# Fitting a nanobody to a PanZ family protein, one swap at a time

The target is an acetyl-CoA sensor PanZ family protein from Oceanospirillales, and the sequence shown may be a single domain of it. The binder is a nanobody of 115 residues. Every structure and every binding outcome described here is computed, not measured.

Target sequence: MPVIVEHIHNPTADDQNDLTKTYNDAPDWLKTAEQAGQWMTDILSSSETALYAGRFNDRLIAAAVVQKSESNWHLVWLNVRSVTRDRCVGRRIISELQRMANEHDCSLSAEKPADQQVVEKFPSYLKELMAY

Starting nanobody: QVQLVESGGGLVQAGGSLRLSCAASGFTYRPFEMAWYRQAPGKEREWVAAILVIGGSTKYADSVKGRFTISRDNAKNTVYLQMNSLKPEDTAVYYCYVYNGGGYWGQGTQVTVSA

Here is the predicted structure of the unmutated complex.
């Protein structure tokens, strides 16, 4: 059953609810804003960032944020709902983001963490994106 | 290479104020979010405040709400922590942290609040 990766421009009320659940389910170090609505508004209102989400059975179950430049999409946020946290969902999202970036003549990357404690918590498919 | 440089720490009496700065350099992309942590002697490092740099949304630990204000200057890739109404319990080394798909720490700046 495929996860459909979508660029979110103007989420419906139902999609906002699902994105709120995805945000609230994230590890504390990914929850920089007090409320998911603030996080969404900041991302959607910035020309530098784009919000993507994974849809499964008409529900959003994952979200990712990329910071876009002339030649590169830089992954700065990713979470998959814990009740559906499966390495295939995360890998599918990354694979689709790579394809979309390539369609725009861009590369997909992620920043390499300096803190080994943080690195050890990342799944292997994210570590593969981390540039030296 | 990535560098985070904290400044503005020092000794201050209870009730006083300090302003910490954290200048970020060497990032390929502007930091997405930045935070302050602190570590008192014999204690674990604890989160204090954070800001989503791109939009300015903030979050504070309960122990500092109403007293501390995090802010940003994106042109300088710098965040600030304005600390007012300081208490001896705020004595700690304060660390800047950048999460930009990963995690980077500064060297820390000592804040000491005397009774």
């Amino acid at each position: 059953m495929p996860v459909i990766v979508e660029h979110i421009h103007n989420p419906t009320a139902d999609d906002q609810n699902d994105l709120t659940k995805t945000y609230n389910d994230a590890p504390d170090w990914l929850k920089t804003a007090e409320q998911a609505g603030q996080w969404m508004t900041d991302i959607l209102s910035s020309s530098e960032t784009a919000l993507y989400a994974g849809r499964f059975n008409d529900r959003l179950i994952a979200a990712a944020v990329v910071q876009k430049s002339e030649s590169n999409w830089h992954l700065v946020w990713l979470n998959v709902r814990s009740v559906t946290r499966d390495r295939c969902v995360g890998r599918r999202i990354i694979s689709e983001l790579q394809r979309m970036a390539n369609e725009h003549d861009c590369s997909l990357s992620a920043e390499k963490p300096a803190d080994q404690q943080v690195v050890e918590k990342f799944p292997s498919y994210l570590k593969e994106l981390m540039a030296y | 290479q990535v560098q985070l440089v904290e400044s503005g720490g020092g000794l201050v009496q209870a009730g006083g104020s300090l302003r910490l700065s954290c200048a970020a350099s060497g990032f390929t992309y502007r930091p997405f979010e930045m935070a302050w942590y602190r570590q008192a002697p014999g204690k674990e490092r604890e989160w204090v405040a954070a800001i989503l740099v791109i939009g300015g949304s903030t979050k504070y630990a309960d122990s500092v709400k109403g007293r501390f204000t995090i802010s940003r200057d994106n042109a300088k890739n710098t965040v600030y922590l304005q600390m007012n109404s300081l208490k001896p319990e705020d004595t700690a080394v304060y660390y800047c942290y950048v999460y930009n798909g990963g995690g980077y720490w500064g060297q820390g700046t000592q804040v000491t609040v005397s009774a």

Residues are numbered sequentially along each chain, not by an antibody scheme.

## The site

The starting nanobody is modelled against a mixed surface of helix, strand and loop. In CDR1, the binder's R30 forms a salt bridge with the target's E48, F32 packs among I43, T49, V65 and V76, and E33 hydrogen-bonds to T32. In CDR2, S57 holds D42 through both its backbone and its side chain, while K59 reaches the backbone of K31. In CDR3, Y99 packs on L30 and F122, and Y104 sits against E111 and P113.

Each step below tests one or two swaps on the baseline, meaning the best design so far. A variant predicted to bind better becomes the new baseline; otherwise the baseline stays as it was.

## Step 1: S57N + G103Y

Versus the baseline, S57N + G103Y is predicted to bind worse, so neither swap is kept. The binder's S57, in CDR2, makes two hydrogen bonds to the target's D42, one from its backbone and one from its side chain. G103, in CDR3, only grazes P113, A114 and D115. The model cannot place either new residue reliably. Both are larger than what they replace, so crowding is a plausible cause, but the pair cannot show which swap matters more.

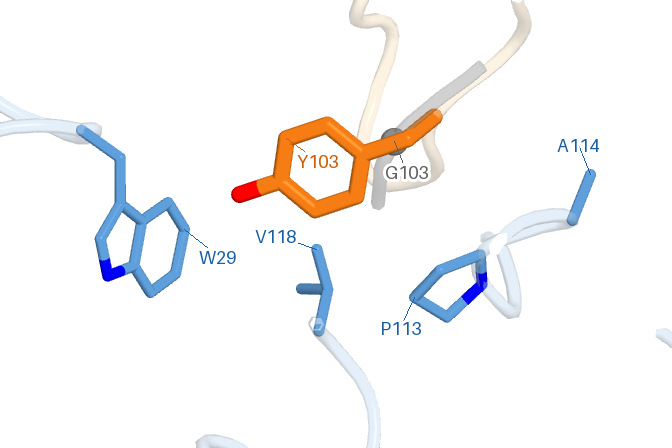
Close-up of G103Y, with the old side chain in gray, the new one in orange, and the target's W29, P113, A114 and V118 in blue. These views use one predicted model apiece and draw its polar contacts as dashes; the description keeps to bonds found in a majority of the models.

## Step 2: T58H

For T58H, the model expects binding to fall, and the baseline stands. T58 sits in CDR2 beside S57 and has only light contact with the target's T32, A33 and E34. Histidine is bulkier and carries an aromatic ring, and the model finds no dependable position for it. The likeliest reading is that this spot has little room for a larger side chain, though such slight starting contacts leave much unexplained.

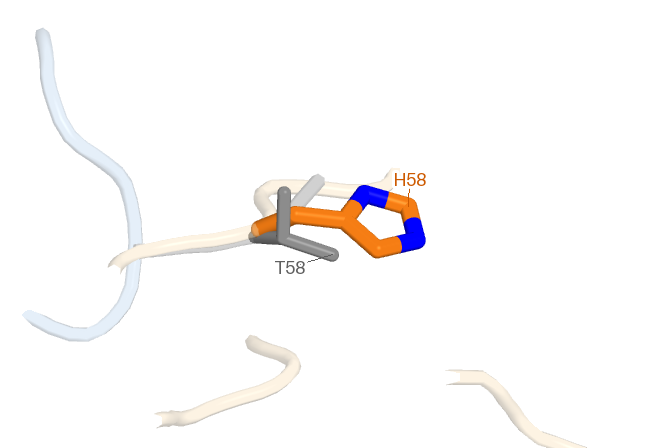
Close-up of T58H, with the variant laid onto the earlier design's pose and no target residue close enough to be drawn.

## Step 3: S57Q + Y104Q

For S57Q + Y104Q, predicted binding to the target is lower, and the design reverts to the baseline. S57 again starts with its two hydrogen bonds to D42. Y104, in CDR3, packs on the target's E111 and P113, and its side chain hydrogen-bonds to the backbone of K112. Neither glutamine gets a trustworthy placement. Glutamine is polar but has no aromatic ring, so Y104Q probably gives up packing surface, while S57Q puts a longer side chain where a small one sat. The two effects cannot be separated here.

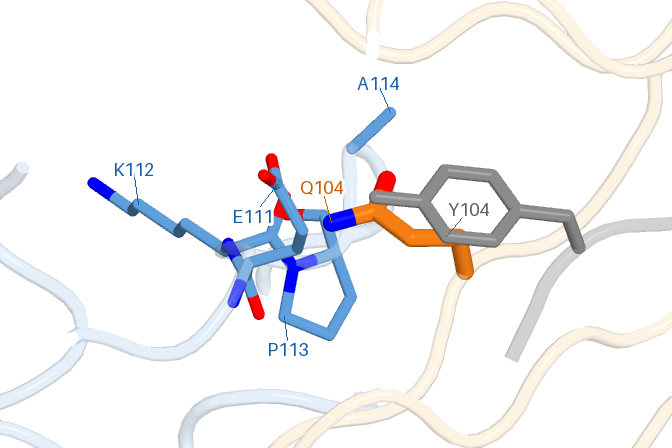
Close-up of Y104Q, with the target's E111, K112, P113 and A114.

## Step 4: G56Q

The G56Q variant is predicted to bind the target more tightly than the baseline, so it becomes the new baseline. G56, in CDR2, merely brushes the target's D42; Q56 makes a hydrogen bond to D42 through its backbone. Nearby, S57 now also packs on A33, and K59 gains a backbone-to-backbone hydrogen bond with T32. There are costs: Y29 loses its hydrogen bond to N72 and its packing there, and L52 no longer packs on W39. Since any residue has a backbone, the glutamine side chain may be helping only indirectly.

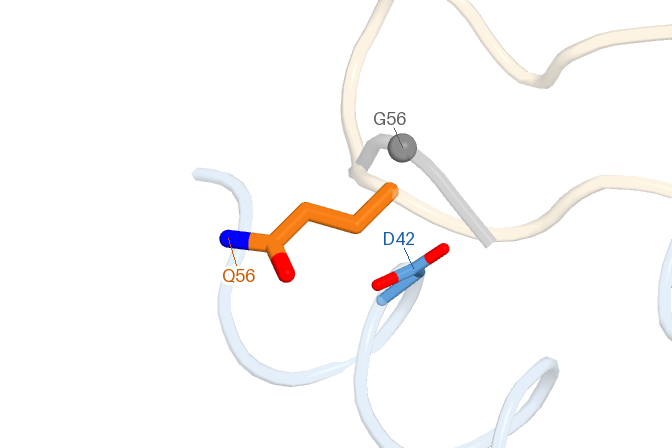
Close-up of G56Q, with the target's D42.

## Step 5: S57G + G101A

Versus the baseline, S57G + G101A is predicted to bind far worse, and both swaps are dropped. S57 now packs on the target's A33 as well as making its backbone and side-chain hydrogen bonds to D42. Glycine has no side chain, so it cannot supply the hydroxyl's share. G101, in CDR3, makes a backbone hydrogen bond to E111, and alanine adds a methyl group there. The model is unsure where either replacement sits, and the size of the drop cannot be divided between them.

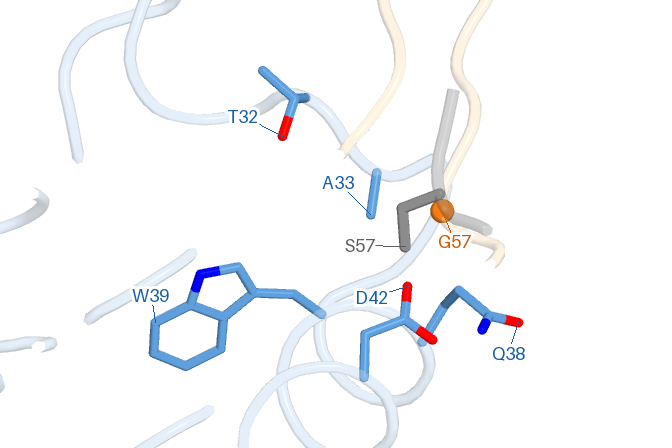
Close-up of S57G, with the target's T32, A33, Q38, W39 and D42.

## Step 6: I54V + Y99L

For I54V + Y99L, the model expects binding to fall, so the G56Q design remains the baseline. I54, in CDR2, packs on the target's D42, S46 and T49; the shorter valine keeps only T49. Y99, in CDR3, packs on E111 and P113, and the leucine that replaces it holds no lasting contact with the target. Losing the aromatic ring is a likely part of the problem, but this pair alone does not say how much of the fall belongs to each swap.

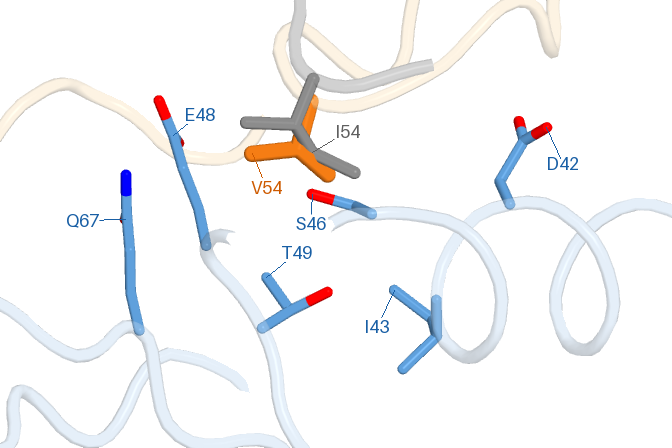
Close-up of I54V, with the target's D42, I43, S46, E48, T49 and Q67.

## Step 7: G102A

For G102A, predicted binding is far lower, and the glycine stays. G102 lies in CDR3, where it makes only faint contact with the target's E111 and K112. Alanine is just one methyl group larger, yet the model loses its grip on where the residue belongs. Even that small increase in size may be too much here, but the contacts alone do not account for so large a drop.

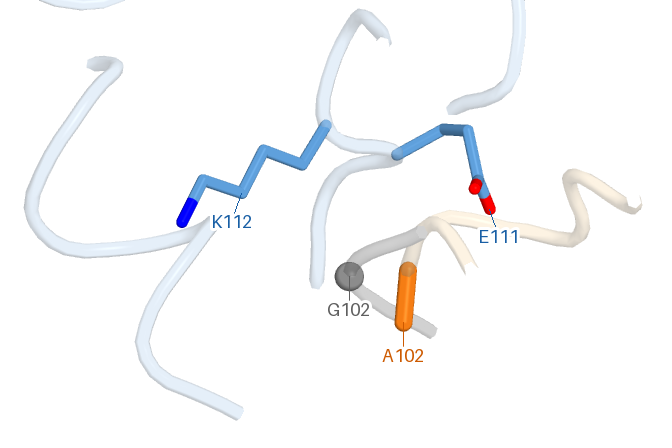
Close-up of G102A, with the variant laid onto the earlier design's pose and the target's E111 and K112 drawn.

## Step 8: T58A + Y99F

The T58A + Y99F variant is predicted to bind the target far less tightly than the baseline, which is left unchanged. T58 has slight contact with the target's T32, A33 and E34, and Y99 packs on E111 and P113. Alanine removes a hydroxyl and some bulk at position 58; phenylalanine keeps the ring at position 99 but removes its hydroxyl. Neither new residue is placed with any certainty. Both swaps cost polarity, which may matter beside charged E34 and E111, but the blame cannot be assigned to one of them.

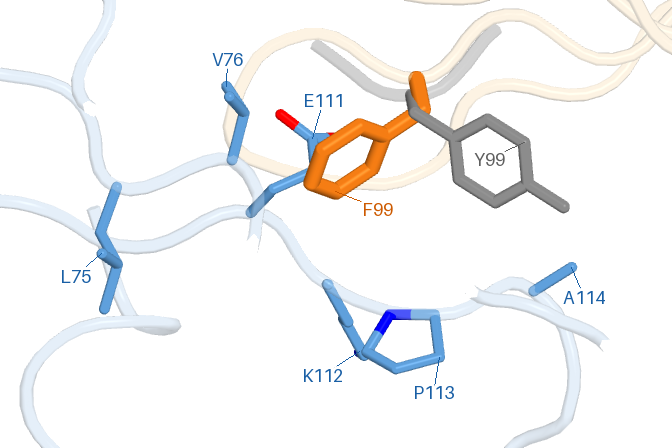
Close-up of Y99F, with the variant laid onto the earlier design's pose and the target's L75, V76, E111, K112, P113 and A114 drawn.

## Step 9: Y99L

Versus the baseline, Y99L is predicted to bind far worse, so the tyrosine is retained. This isolates one of the swaps from step 6. Y99's packing on the target's E111 and P113 is replaced by a leucine that the model cannot position convincingly. Leucine has neither the ring nor the hydroxyl, and losing them is the probable reason. The fall is larger than when the same swap was paired with I54V, a hint that the valine was not the main trouble there.

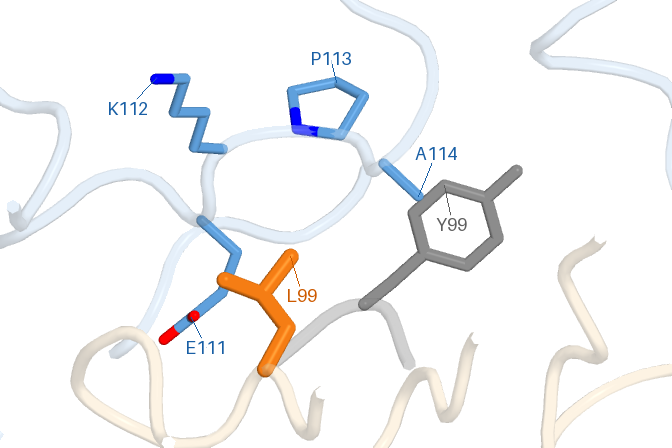
Close-up of Y99L, with the target's E111, K112, P113 and A114.

## Step 10: S57Y

For S57Y, the model expects binding to fall by a large margin, and the serine stays in the baseline. S57 packs on the target's A33 and hydrogen-bonds to D42 through both backbone and side chain. Tyrosine also has a hydroxyl, but it comes on a large aromatic ring, and no firm pose emerges for it. With polarity partly preserved, size is the more likely obstacle.

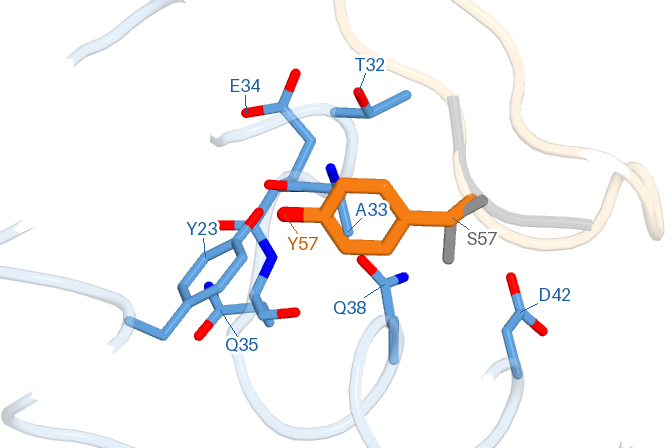
Close-up of S57Y, with the variant laid onto the earlier design's pose and the target's Y23, T32, A33, E34, Q35, Q38 and D42 drawn.

## Step 11: E33A + I54V

For E33A + I54V, predicted binding to the target is higher, and both swaps are carried forward. E33, in CDR1, hydrogen-bonds to the target's T32 and packs on it; A33 keeps only the packing. V54 packs on T49, without the contacts to D42 and S46 that isoleucine had. Elsewhere, R30 and F32 now pack on Q67, and A50 packs on T32, while F32 loses T49 and K59 loses its backbone hydrogen bond with T32. Removing a negative charge from a surface that includes acidic E34 and D42 may help, but the pair leaves the credit shared.

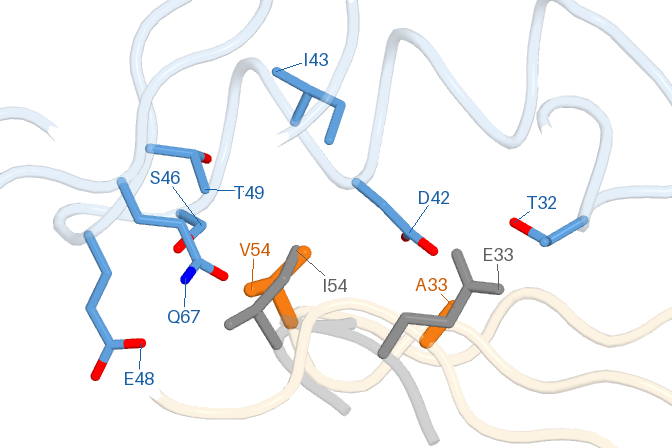
Close-up of E33A and I54V, with the target's T32, D42, I43, S46, E48, T49 and Q67.

## Step 12: N100I

The N100I variant is predicted to bind the target far less tightly than the baseline, so it goes no further. N100, in CDR3, makes a backbone hydrogen bond to the target's H74. I100 loses that bond and has only passing contact with E111. The disturbance spreads: R30 and F32 stop packing on Q67, and Y99 loses a side-chain hydrogen bond to the backbone of V76. New packing by Y97 on A114 does not make up for this in the prediction. A greasy side chain beside charged E111 is probably a poor match.

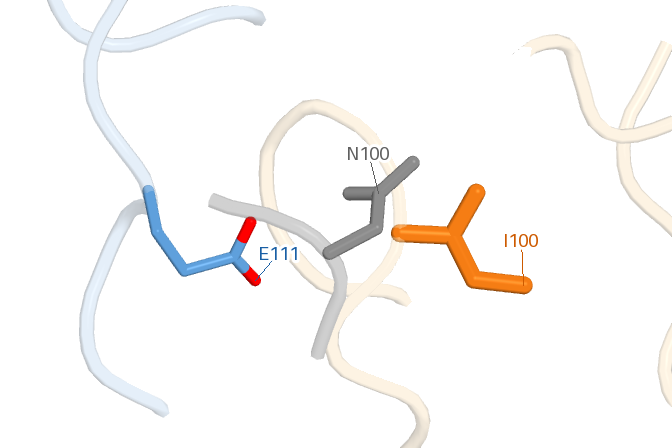
Close-up of N100I, with the old binder laid onto the new pose and the target's E111 drawn.

## Step 13: R30G

Versus the baseline, R30G is predicted to bind far worse, and the arginine remains. R30, in CDR1, forms a salt bridge with the target's E48, packs on E48 and Q67, and makes a backbone hydrogen bond to Q67. Glycine has no side chain to carry the charge or the packing, and the model does not settle on a pose for it. Losing the positive charge opposite E48 is the most direct explanation.

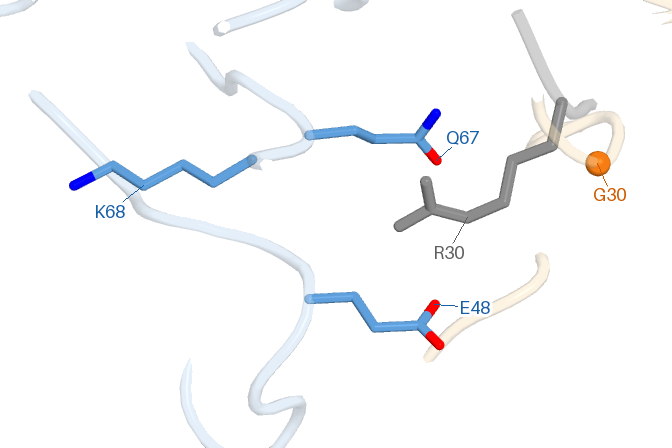
Close-up of R30G, with the variant laid onto the earlier design's pose and the target's E48, Q67 and K68 drawn.

## Step 14: S57I

For S57I, the model expects binding to fall sharply, and the baseline does not move. In the current design, S57's side chain hydrogen-bonds to the backbone of the target's Q38 as well as to D42, alongside its backbone bond to D42 and its packing on A33. Isoleucine is larger and cannot hydrogen-bond through its side chain, and its modelled position is unreliable. It likely fails on both size and polarity.

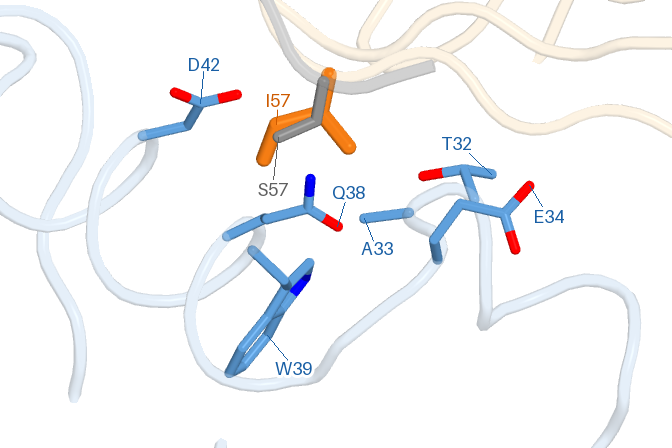
Close-up of S57I, with the variant laid onto the earlier design's pose and the target's T32, A33, E34, Q38, W39 and D42 drawn.

## Step 15: V53T

For V53T, predicted binding is higher, and threonine enters the baseline. V53, in CDR2, has no stable contact with the target, whereas T53 lightly touches Q67. Meanwhile, R30 stops packing on E48. Threonine is close to valine in size but polar, which may suit a polar neighbor such as Q67. The change in contacts is small, though, and does not fully explain the gain.

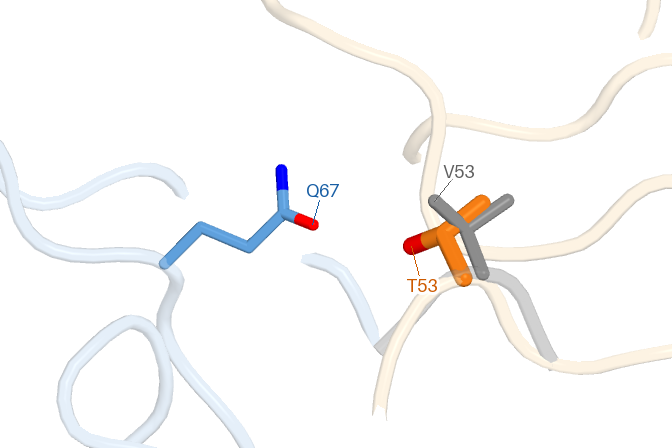
Close-up of V53T, with the target's Q67.

## Step 16: P31N

The P31N variant is predicted to bind the target far less tightly than the baseline, so the proline is kept. P31 sits in CDR1 between R30 and F32, and its own contact with the target is a light touch on Q67. Asparagine is polar where proline is not, and the model gives it no dependable placement. So slight a contact cannot explain so large a fall; an effect on the neighboring residues is possible but not shown.

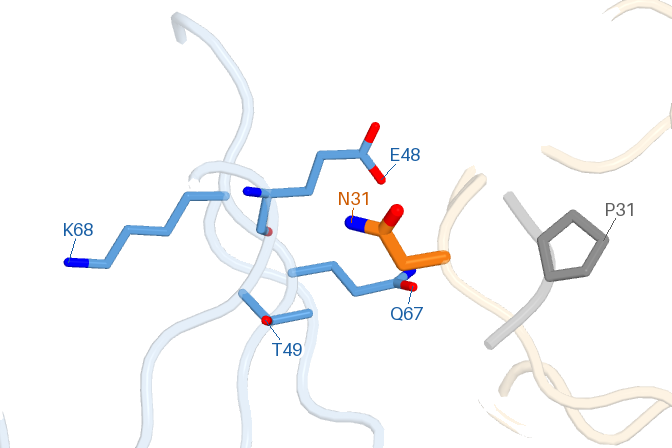
Close-up of P31N, with the variant laid onto the earlier design's pose and the target's E48, T49, Q67 and K68 drawn.

## Step 17: Y29F

Versus the baseline, Y29F is predicted to bind far worse, and the tyrosine stays. Y29, in CDR1, packs on the target's H74 and S109. Phenylalanine differs only in lacking the hydroxyl, yet its pose is left uncertain. The loss of polarity is the one clear chemical change, so the hydroxyl seems to matter, although the baseline shows no hydrogen bond from it that would say how.

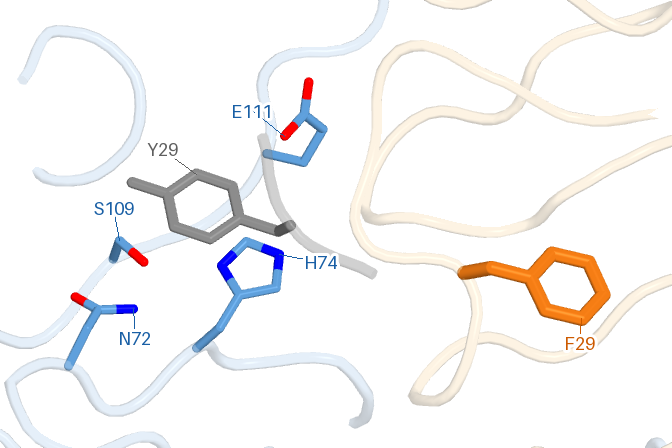
Close-up of Y29F, with the variant laid onto the earlier design's pose and the target's N72, H74, S109 and E111 drawn.

## Step 18: Y29S

For Y29S, the model expects binding to fall by a wide margin, and the baseline is unchanged. Serine keeps a hydroxyl but loses the aromatic ring; it still packs on the target's H74, but no longer on S109. R30 loses its side-chain hydrogen bond to the backbone of E48 and its packing on Q67, and N100 loses its packing on E111. F32 gains packing on W77, and G103 gains a backbone-to-backbone hydrogen bond with A114. The missing ring is the likely root of the loss.

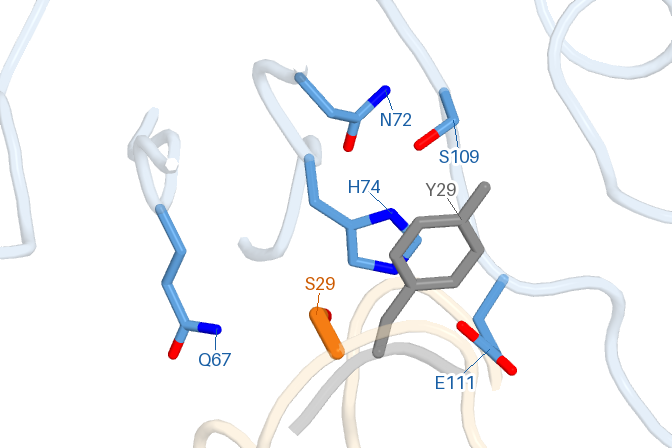
Close-up of Y29S, with the target's Q67, N72, H74, S109 and E111.

## The best design

The best design is the one reached at step 15. It differs from the start by E33A, V53T, I54V and G56Q, and is predicted to bind far better than the starting nanobody, with a confidently modelled interface.

Final nanobody: QVQLVESGGGLVQAGGSLRLSCAASGFTYRPFAMAWYRQAPGKEREWVAAILTVGQSTKYADSVKGRFTISRDNAKNTVYLQMNSLKPEDTAVYYCYVYNGGGYWGQGTQVTVSA

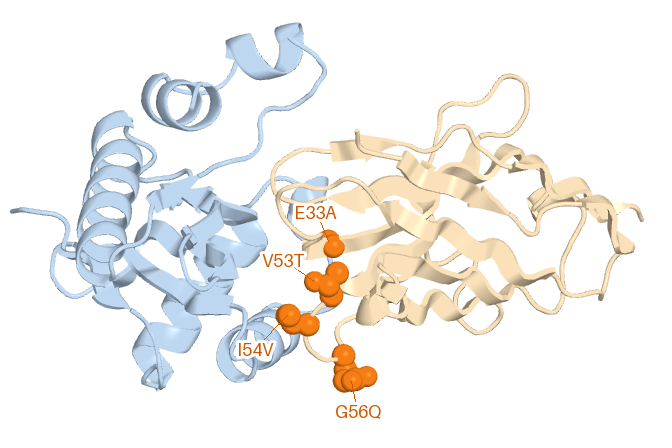
The whole final complex, with the target in pale blue, the binder in pale orange, and the side chains that differ from the start shown as orange spheres.

## What this target wants from a binder

The predictions favor a small, hydroxyl-bearing residue at position 57, facing the target's D42, Q38 and A33. Serine outlasts asparagine, glutamine, glycine, tyrosine and isoleucine there, although the first three were tested only alongside other swaps. Next to it, glutamine at 56 is favored over glycine, and threonine at 53 over valine. Alanine at 33 with valine at 54 is favored as a pair; neither has been shown to help alone.

In CDR1, position 30 calls for a positive charge opposite E48. Position 29 appears to need both the ring and the hydroxyl of tyrosine, since removing either is costly. P31 is best left alone, even though its contacts do not reveal why.

In CDR3, Y99 is worth keeping: leucine fails there by itself, and phenylalanine fails in company with T58A. N100 should not become greasy, and G102 does not tolerate even one added methyl. Changes at G101, G103 and Y104 came only within losing pairs, so caution there is sensible but unproven. The same goes for T58, where histidine alone is unfavorable and alanine was never isolated.

What the predictions advise against, then, is bulk at 57, lost charge at 30, and lost tyrosines at 29 and 99.